The target was a polyketide cyclase from Alphaproteobacteria.

Target sequence: MIKRLIPAAVAAAALAGPAAAGDYVSIVQEAPVNAPADAVWKKVGGYCDIGAWLKTTCEITQGADGEVGALRKIAGRVEEVIVARTPLSYTYADIDPKILYHGTVEVRPVDPKTSKIVYTLFYDQASIPAEQRDANKAGRTRMFAGVLKTMVQIAEAP

Starting binder sequence: MLTKLEKFKKWVREQFKLARKLNPEDGKPNVPFLLPLFADEIIKDDFTKEETKEIYKLIKKEAK

Computed backbone of the complex, before any changes:
């Protein structure tokens, strides 16, 4: 009879219990731009361009500007790293994992002369007090609606 | 040497100063664009309820 029983790893997994699911929020906003996608990206695709949109400071503090692993510091405090990119998009993550905050800036071609900017936000609201979650989402939505409007103005300027 | 709370409150004041400089239309800061920033940073720094109240009292004072 074989007495070599299943290892403690199975028992440890059973004792740990299931991980709690996050409380994920996604906010997607888009705006048309009366300009070709490549021209728009030249004006709004810079990693510290967000400083102008938020009317605050932004600087690259680590890595090569615009590449995966580049770190920006916003308002002298918020640190965000590029975790993914395509030719016309980048995704950043806050290095603090408390709310898993991510954003994606993307420009999509529509036709040879027009495009759209798509701004996606993602975070885990589990760490936000429950009574504040709706207001937090609404404030973030309004803040980035203003960001998107500014990006369109910059992209369409002569 | 400033405490974590004192450093945070200093940072809040600096953001309002910058916002007034960059948005001088009526001499008041554009608070709706700052509130989500402050809310996230308060959560990330794990301030106590008492510290959070103190920070929001400062934010309300600066927003006048």
């Amino acid at each position: 009879m074989i007495k070599r029983l299943i290892p403690a790893a199975v028992a440890a997994a059973a004792l740990a219990g299931p991980a709690a699911a996050g409380d994920y929020v996604s906010i997607v906003q888009e705006a048309p731009v009366n300009a070709p996608a490549d021209a728009v990206w030249k004006k709004v695709g810079g990693y510290c361009d967000i400083g102008a949109w938020l009317k605050t400071t932004c600087e690259i503090t680590q890595g090569a500007d615009g590449e995966v692993g580049a770190l920006r510091k916003i308002a002298g405090r918020v640190e965000e790293v590029i975790v993914a990119r395509t030719p016309l998009s980048y995704t950043y993550a806050d290095i603090d994992p408390k709310i898993l905050y991510h954003g994606t800036v993307e420009v999509r071609p529509v036709d040879p002369k027009t495009s759209k900017i798509v701004y996606t936000l993602f975070y885990d609201q589990a760490s936000i007090p429950a009574e504040q979650r709706d207001a937090n989402k609404a404030g973030r939505t309004r803040m980035f609606a203003g960001v998107l409007k500014t990006m369109v103005q910059i992209a369409e300027a002569p | 040497m400033l405490t974590k709370l004192e450093k945070f409150k200093k940072w809040v004041r600096e953001q309002f100063k910058l916002a007034r400089k960059l948005n001088p239309e009526d001499g008041k800061p554009n608070v709706p664009f700052l509130l989500p920033l402050f809310a996230d940073e308060i959560i990330k720094d794990d301030f106590t309820k008492e510290e959070t109240k103190e920070i929001y009292k400062l934010i309300k004072k600066e927003a006048k």

All structures and binding outcomes described here were computed predictions, not measurements.

## Trial 1: P36F/E41Q/D45I

Checked in silico, P36F/E41Q/D45I looked like a downgrade from the starting design, which remained the template (the best design so far). In the binder's second helix, F36 lay against target R140 and M143, where proline had met G139 and M143. E41 and D45 had both formed salt bridges with target R77. Their uncharged replacements formed none, and binder D46 also lost its bridge to target K98. These lost charge pairs may have outweighed any benefit from the ring.

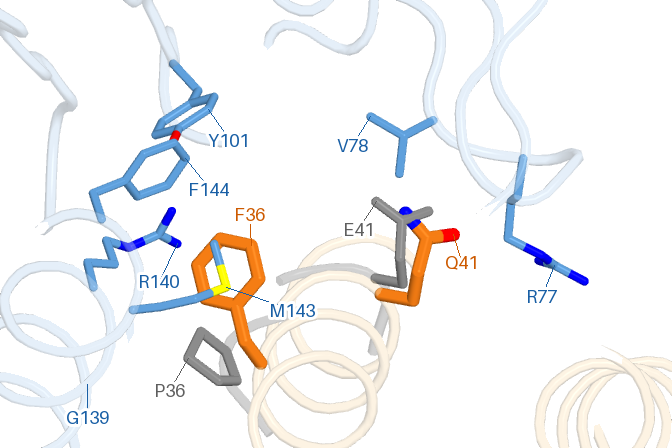
P36F and E41Q near target R77, V78, R140 and M143, with old side chains in gray, new ones in orange and target residues in blue. Only one of the repeated predictions is pictured each time, with dashes for its possible hydrogen bonds; only those that persist from model to model count as bonds in the text.

## Trial 2: L18D/L22D/I43Y

L18D/L22D/I43Y sharply lowered predicted affinity. Aspartate at binder position 18, in the first helix, lost leucine's contact with target T56, while D22 stayed against target K55 without forming a salt bridge. Y43 gained a backbone hydrogen bond to target K98 and touched I99, but lost I128. Trading nonpolar contacts for charges that found no partner probably hurt.

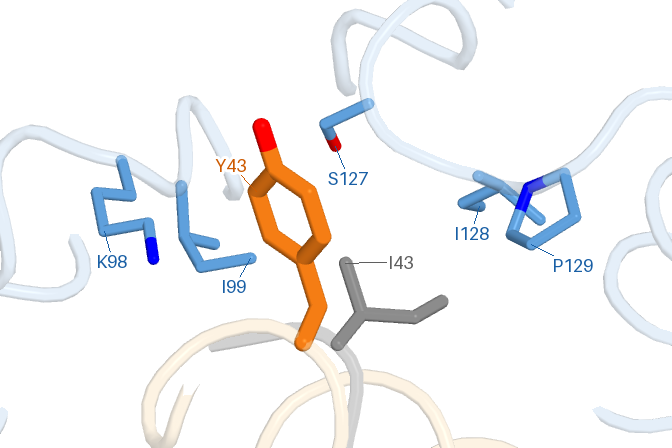
I43Y beside target K98, I99, S127 and I128.

## Trial 3: P36F/A63L

The binder with P36F/A63L was a stronger predicted hit and became the template. F36 gave up proline's contact with target G139 but spread across R140, M143 and F144, where an aromatic ring suited the methionine, the phenylalanine and the aliphatic part of the arginine. Binder K44 also gained contact with target K98. L63, in the third helix, stayed clear of the target, so F36 was the likelier contributor, although neither change was tested alone.

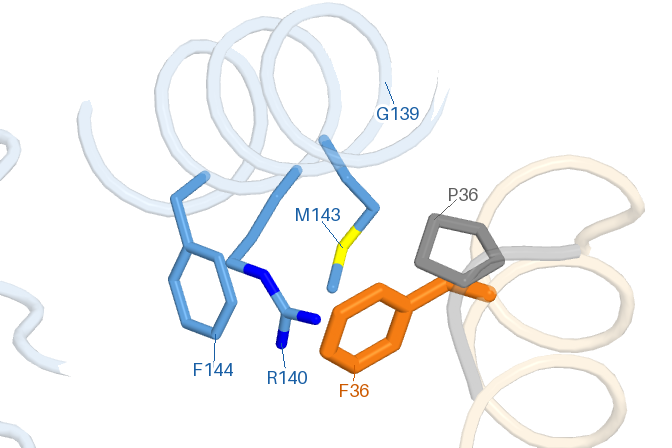
P36F with target G139, R140, M143 and F144.

## Trial 4: L18F/D46N

In silico, L18F/D46N looked like a major downgrade. The variant could not be placed reliably on the target, so its contacts were unknown. In the template, binder L18 rested against target T57, and D46, in a loop, paired with target K98. Added bulk at the first site or lost charge at the second could have been responsible.

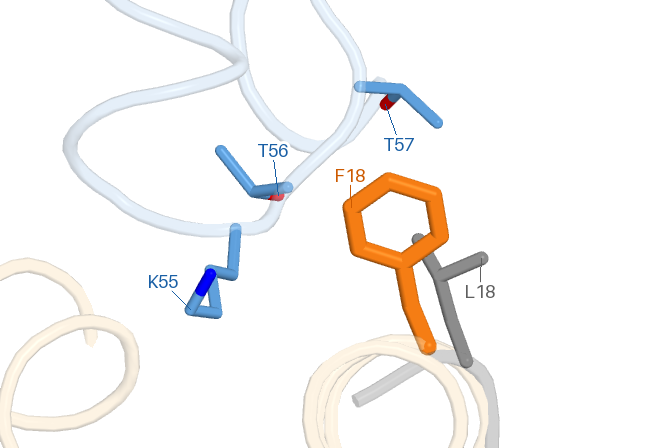
L18F near target K55, T56 and T57, with the variant overlaid on the template's pose.

## Trial 5: F33V/D45Y

F33V/D45Y was predicted to reduce affinity greatly. Binder F33, in the second helix, had spanned target L54, T56 and M143, and the smaller valine no longer reached T56. Y45 lay along target R77 and exchanged the salt bridge for a hydrogen bond, while binder K44 lost contact with target K98. Poorer coverage of a largely nonpolar patch was one plausible cause.

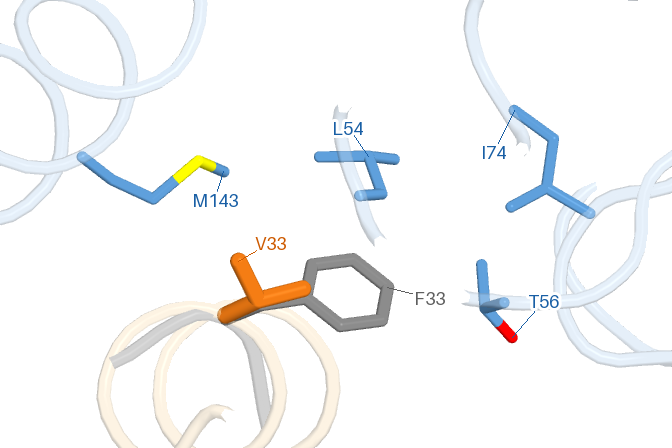
F33V among target L54, T56, I74 and M143.

## Trial 6: F8Y/F36A

With F8Y/F36A, the binder was a weaker predicted hit than the template. Y8, in the first helix, preserved phenylalanine's contact with target R77. A36 kept only target M143, losing R140 and F144. New contacts from binder D40 and I43 to target I99 and K98, respectively, apparently did not compensate, consistent with a useful role for the ring at 36.

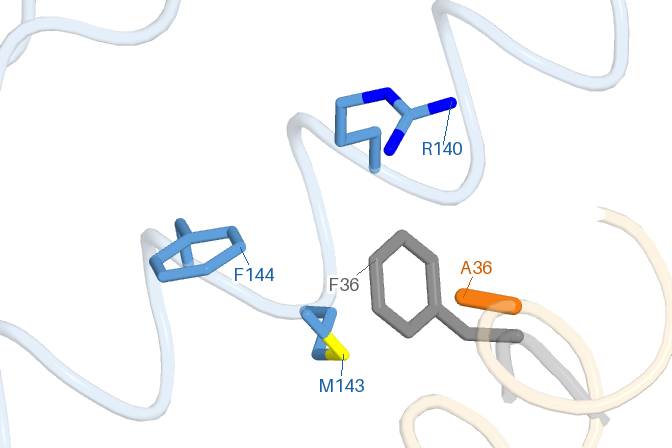
F36A facing target R140, M143 and F144.

## Trial 7: L37M/K44A

Evaluated computationally, L37M/K44A appeared to be a severe downgrade. In the second helix, M37 made fuller contact with target A75 and V78 than leucine had. A44, however, lost lysine's salt bridge to target D94 and only grazed D96 and K98. A long, positive side chain suited this acidic spot, and its removal was the likelier cause.

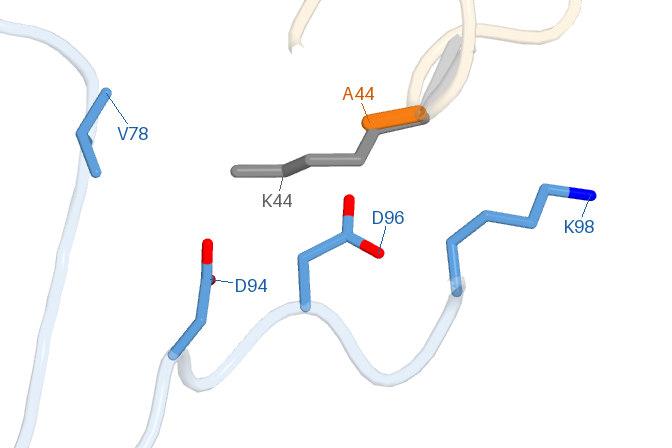
K44A opposite target D94, D96 and K98.

## Trial 8: A39E/D45N/K49E

The computed effect of A39E/D45N/K49E was lower affinity. E39 brushed target Q132 and N136, which alanine had not reached, and position 49, in the third helix, remained away from the target. N45 held target R77 by a hydrogen bond instead of a salt bridge. Binder D40 and K44 gained contact with target I99, while K44 lost K98. These modest shifts did not single out a cause.

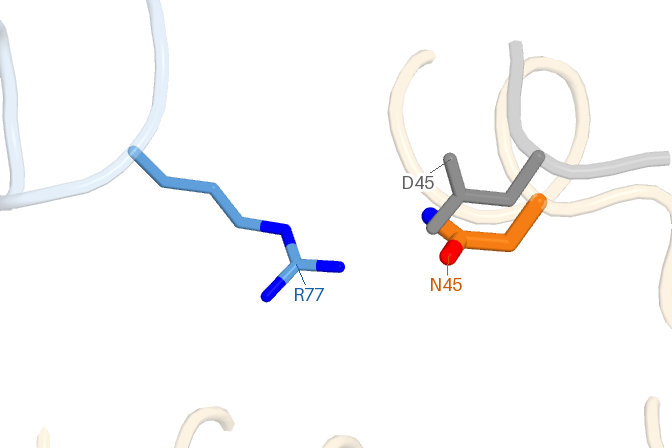
D45N beside target R77.

## Trial 9: P29I/A39E/D45N

The P29I/A39E/D45N binder was predicted to be a weaker hit than the template. Neither proline nor isoleucine at position 29, early in the second helix, made lasting contact with the target. E39 again skimmed target Q132 and N136, and N45 again hydrogen-bonded to target R77. A charge placed at the interface edge without a partner may have been costly, but E39 was not tested apart from N45.

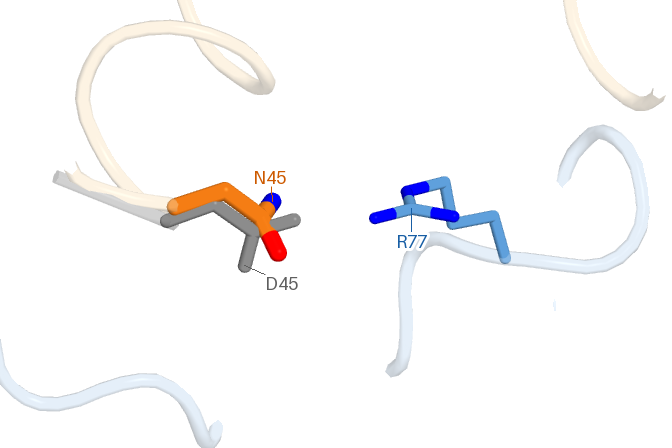
D45N and target R77.

## Trial 10: F8M/I43K/D46K

Modelled against the template, F8M/I43K/D46K looked far worse. M8 kept little of the ring's contact with target R77, and K43 left target I128 for a glancing contact with Q132. The charge reversal at 46 removed the bridge to target K98, which may have repelled both new lysines. Binder N30 gained a hydrogen bond to the target W53 backbone, but binder F36, D40 and E41 lost interactions with target F144, R140 and V78, respectively.

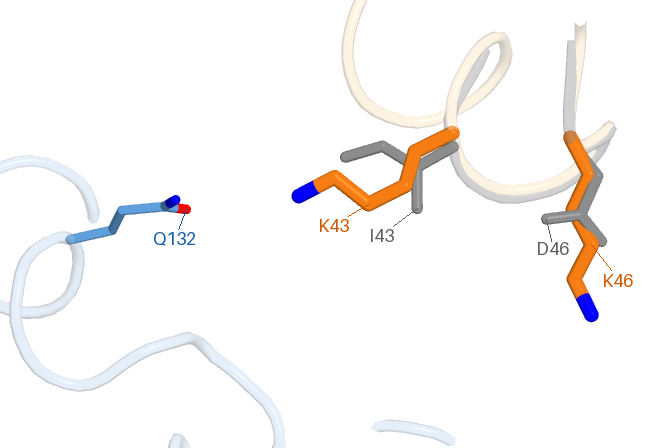
I43K and D46K with target Q132, the earlier binder overlaid on the new pose.

## Trial 11: F8L/E41Q

F8L/E41Q caused a large drop in predicted affinity. L8 scarcely reached target R77, and Q41 replaced the salt bridge to that arginine with a hydrogen bond and lost target V78. Binder D40 and D45 also came near the similarly charged target D94 and D96. The arginine appeared to favor a flat ring and a carboxylate as neighbors, though the two effects could not be separated.

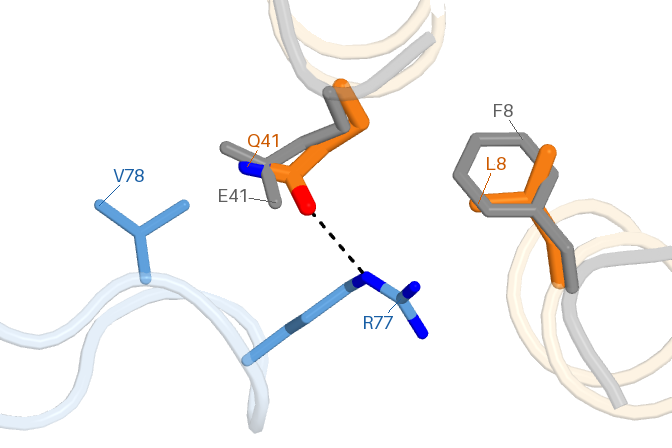
E41Q and F8L around target R77 and V78.

## Trial 12: Q15H/F36W/I43D

Carrying Q15H/F36W/I43D, the binder was a much weaker predicted hit. In the first helix, H15 hydrogen-bonded to target T56 instead of the A75 backbone. W36 retained target M143 but lost R140 and F144, suggesting that the larger ring fitted poorly. D43 made a backbone hydrogen bond to target K98 but gave up the nonpolar contact with I128.

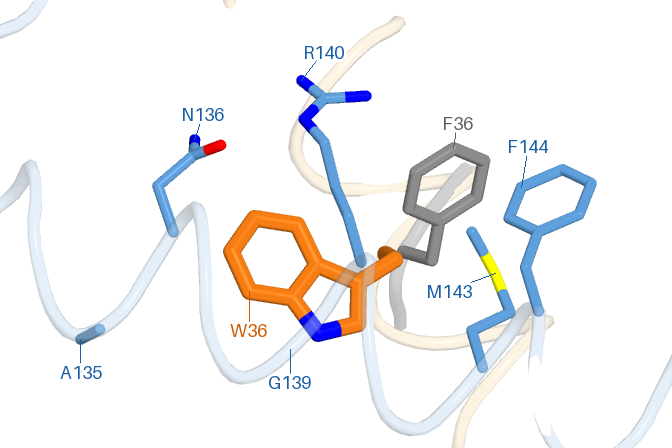
F36W near target R140, M143 and F144.

## Trial 13: L37Y/E41Y

Checked in silico, L37Y/E41Y looked like a steep downgrade, and no dependable binding arrangement emerged. In the template, binder L37 lightly touched target A75 and V78, while E41 lay against R77 and V78. Two large rings on successive helical turns may have crowded this surface while also removing a salt bridge to target R77.

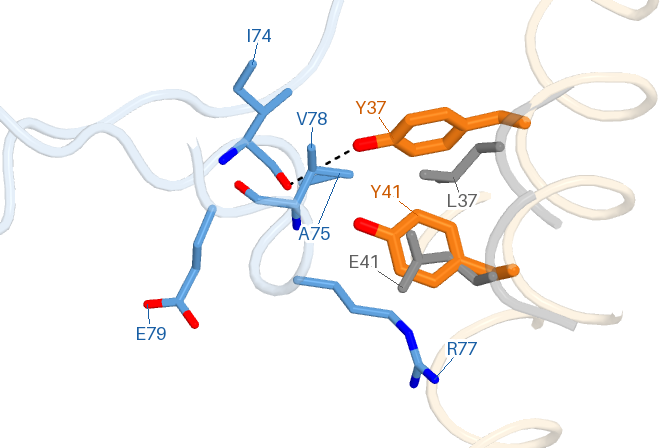
E41Y and L37Y near target A75, R77 and V78.

## Trial 14: F36N/E41K

F36N/E41K lowered computed affinity substantially and left the binder's placement uncertain. Judging from the template, the small, polar asparagine would have covered target M143 and F144 poorly. The lysine would have put a positive charge beside target R77, where glutamate had supplied a negative one.

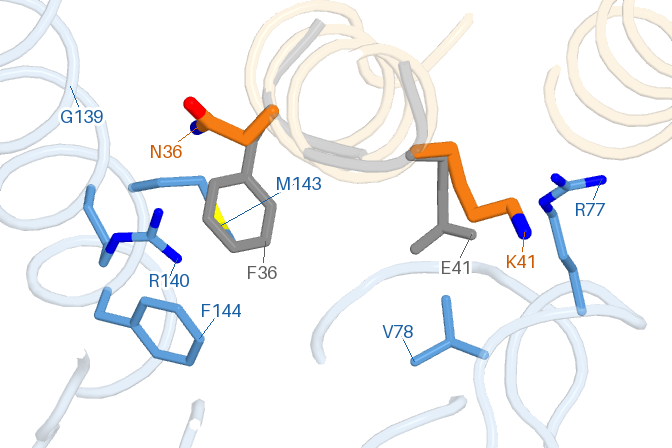
F36N and E41K near target R77, V78, M143 and F144, with the variant overlaid on the template's pose.

## Trial 15: G27R/P29I/D45N

The binder with G27R/P29I/D45N was a stronger predicted hit and replaced the template. Unlike proline, I29 settled against target L54 and K55. Binder D26 gained a salt bridge to K55, and binder N30 a hydrogen bond to its backbone. N45 traded the bridge to target R77 for a hydrogen bond.

Position 27 did not engage the target before or after the change. Because P29I/D45N had fared worse alongside A39E in trial 9, the difference lay in adding R27, retaining A39, or both. Replacing a flexible glycine may have steadied the start of the second helix and brought its neighbors onto the target.

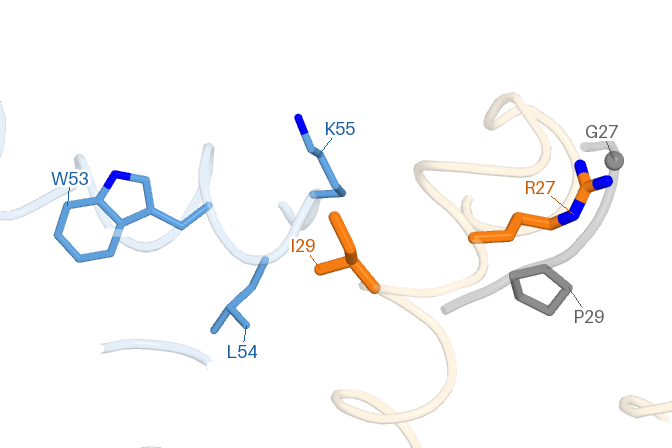
P29I and G27R near target W53, L54 and K55, with the earlier binder overlaid on the new pose.

## Trial 16: Q15G/D26W/F36W

In the calculation, Q15G/D26W/F36W looked far poorer than the new template and gave no trustworthy placement. Glycine removed the side chain that had hydrogen-bonded to the target A75 backbone, and W26 could not reproduce the salt bridge to target K55. W36 enlarged a ring already in contact with target G139, R140, M143 and F144. Any of the three could have contributed.

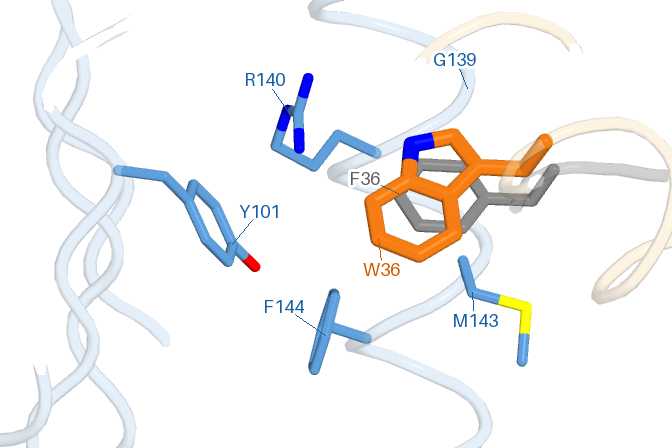
F36W beside target G139, R140, M143 and F144.

## Trial 17: L22E/E41Y

L22E/E41Y was predicted to cut affinity heavily. E22 lost leucine's marginal contact with target K55. Y41 lost the salt bridge to target R77, which it now only skimmed, and the contact with V78. Binder F8 also left R77, and binder W11 and Q15 lost their hydrogen bonds to the target A75 backbone, suggesting that the bulky tyrosine had disturbed the first helix's contacts too.

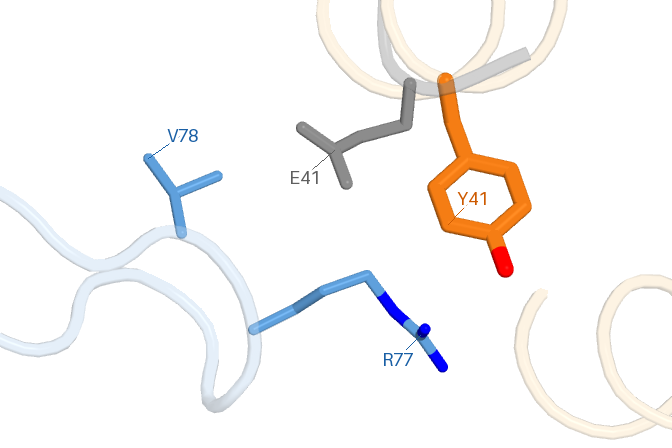
E41Y next to target R77 and V78.

## Final design

The best design came from trial 15 and carried G27R/P29I/P36F/D45N/A63L. It was predicted to bind far better than the starting design, with a confidently modelled interface.

Final binder sequence: MLTKLEKFKKWVREQFKLARKLNPEDRKINVPFLLFLFADEIIKNDFTKEETKEIYKLIKKELK

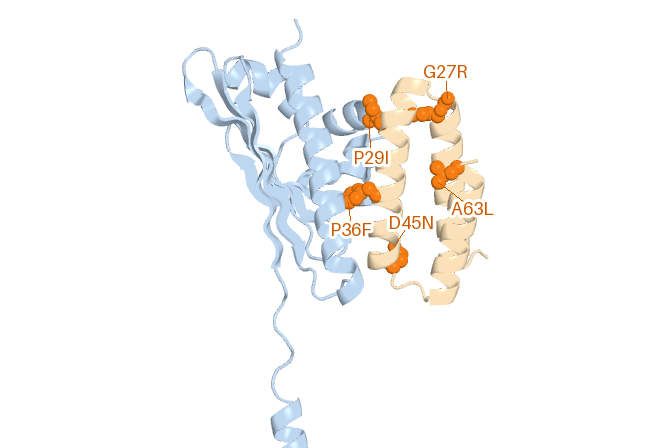
The final complex, with the target in pale blue, the binder in pale orange and side chains that differ from the start as orange spheres.

## What the predictions favored

The predictions favored a second helix that combined nonpolar contacts with matched charges, although every trial combined changes and single-position preferences were therefore inferred. Phenylalanines at binder positions 33 and 36 covered the target patch around L54, I74, M143 and F144. Binder I29, L37 and I43 added aliphatic contacts with target L54, V78 and I128, respectively.

Target R77 was best served by an aromatic residue at binder position 8, tryptophan at 11 and glutamate at 41, with aspartate or asparagine at 45. Binder W11 and Q15 hydrogen-bonded to the target A75 backbone, and binder N30 to that of L54 and K55. The favored design also paired binder D26, D40, K44 and D46 with target K55, R140, D94 and K98, respectively.

The predictions argued against removing or reversing the charges at binder positions 41, 44 and 46, shrinking F8 or F33, and replacing F36 with either a small residue or tryptophan. Variants with tyrosine at 41, or with new charges at 18, 22, 39 or 43, also consistently fared worse.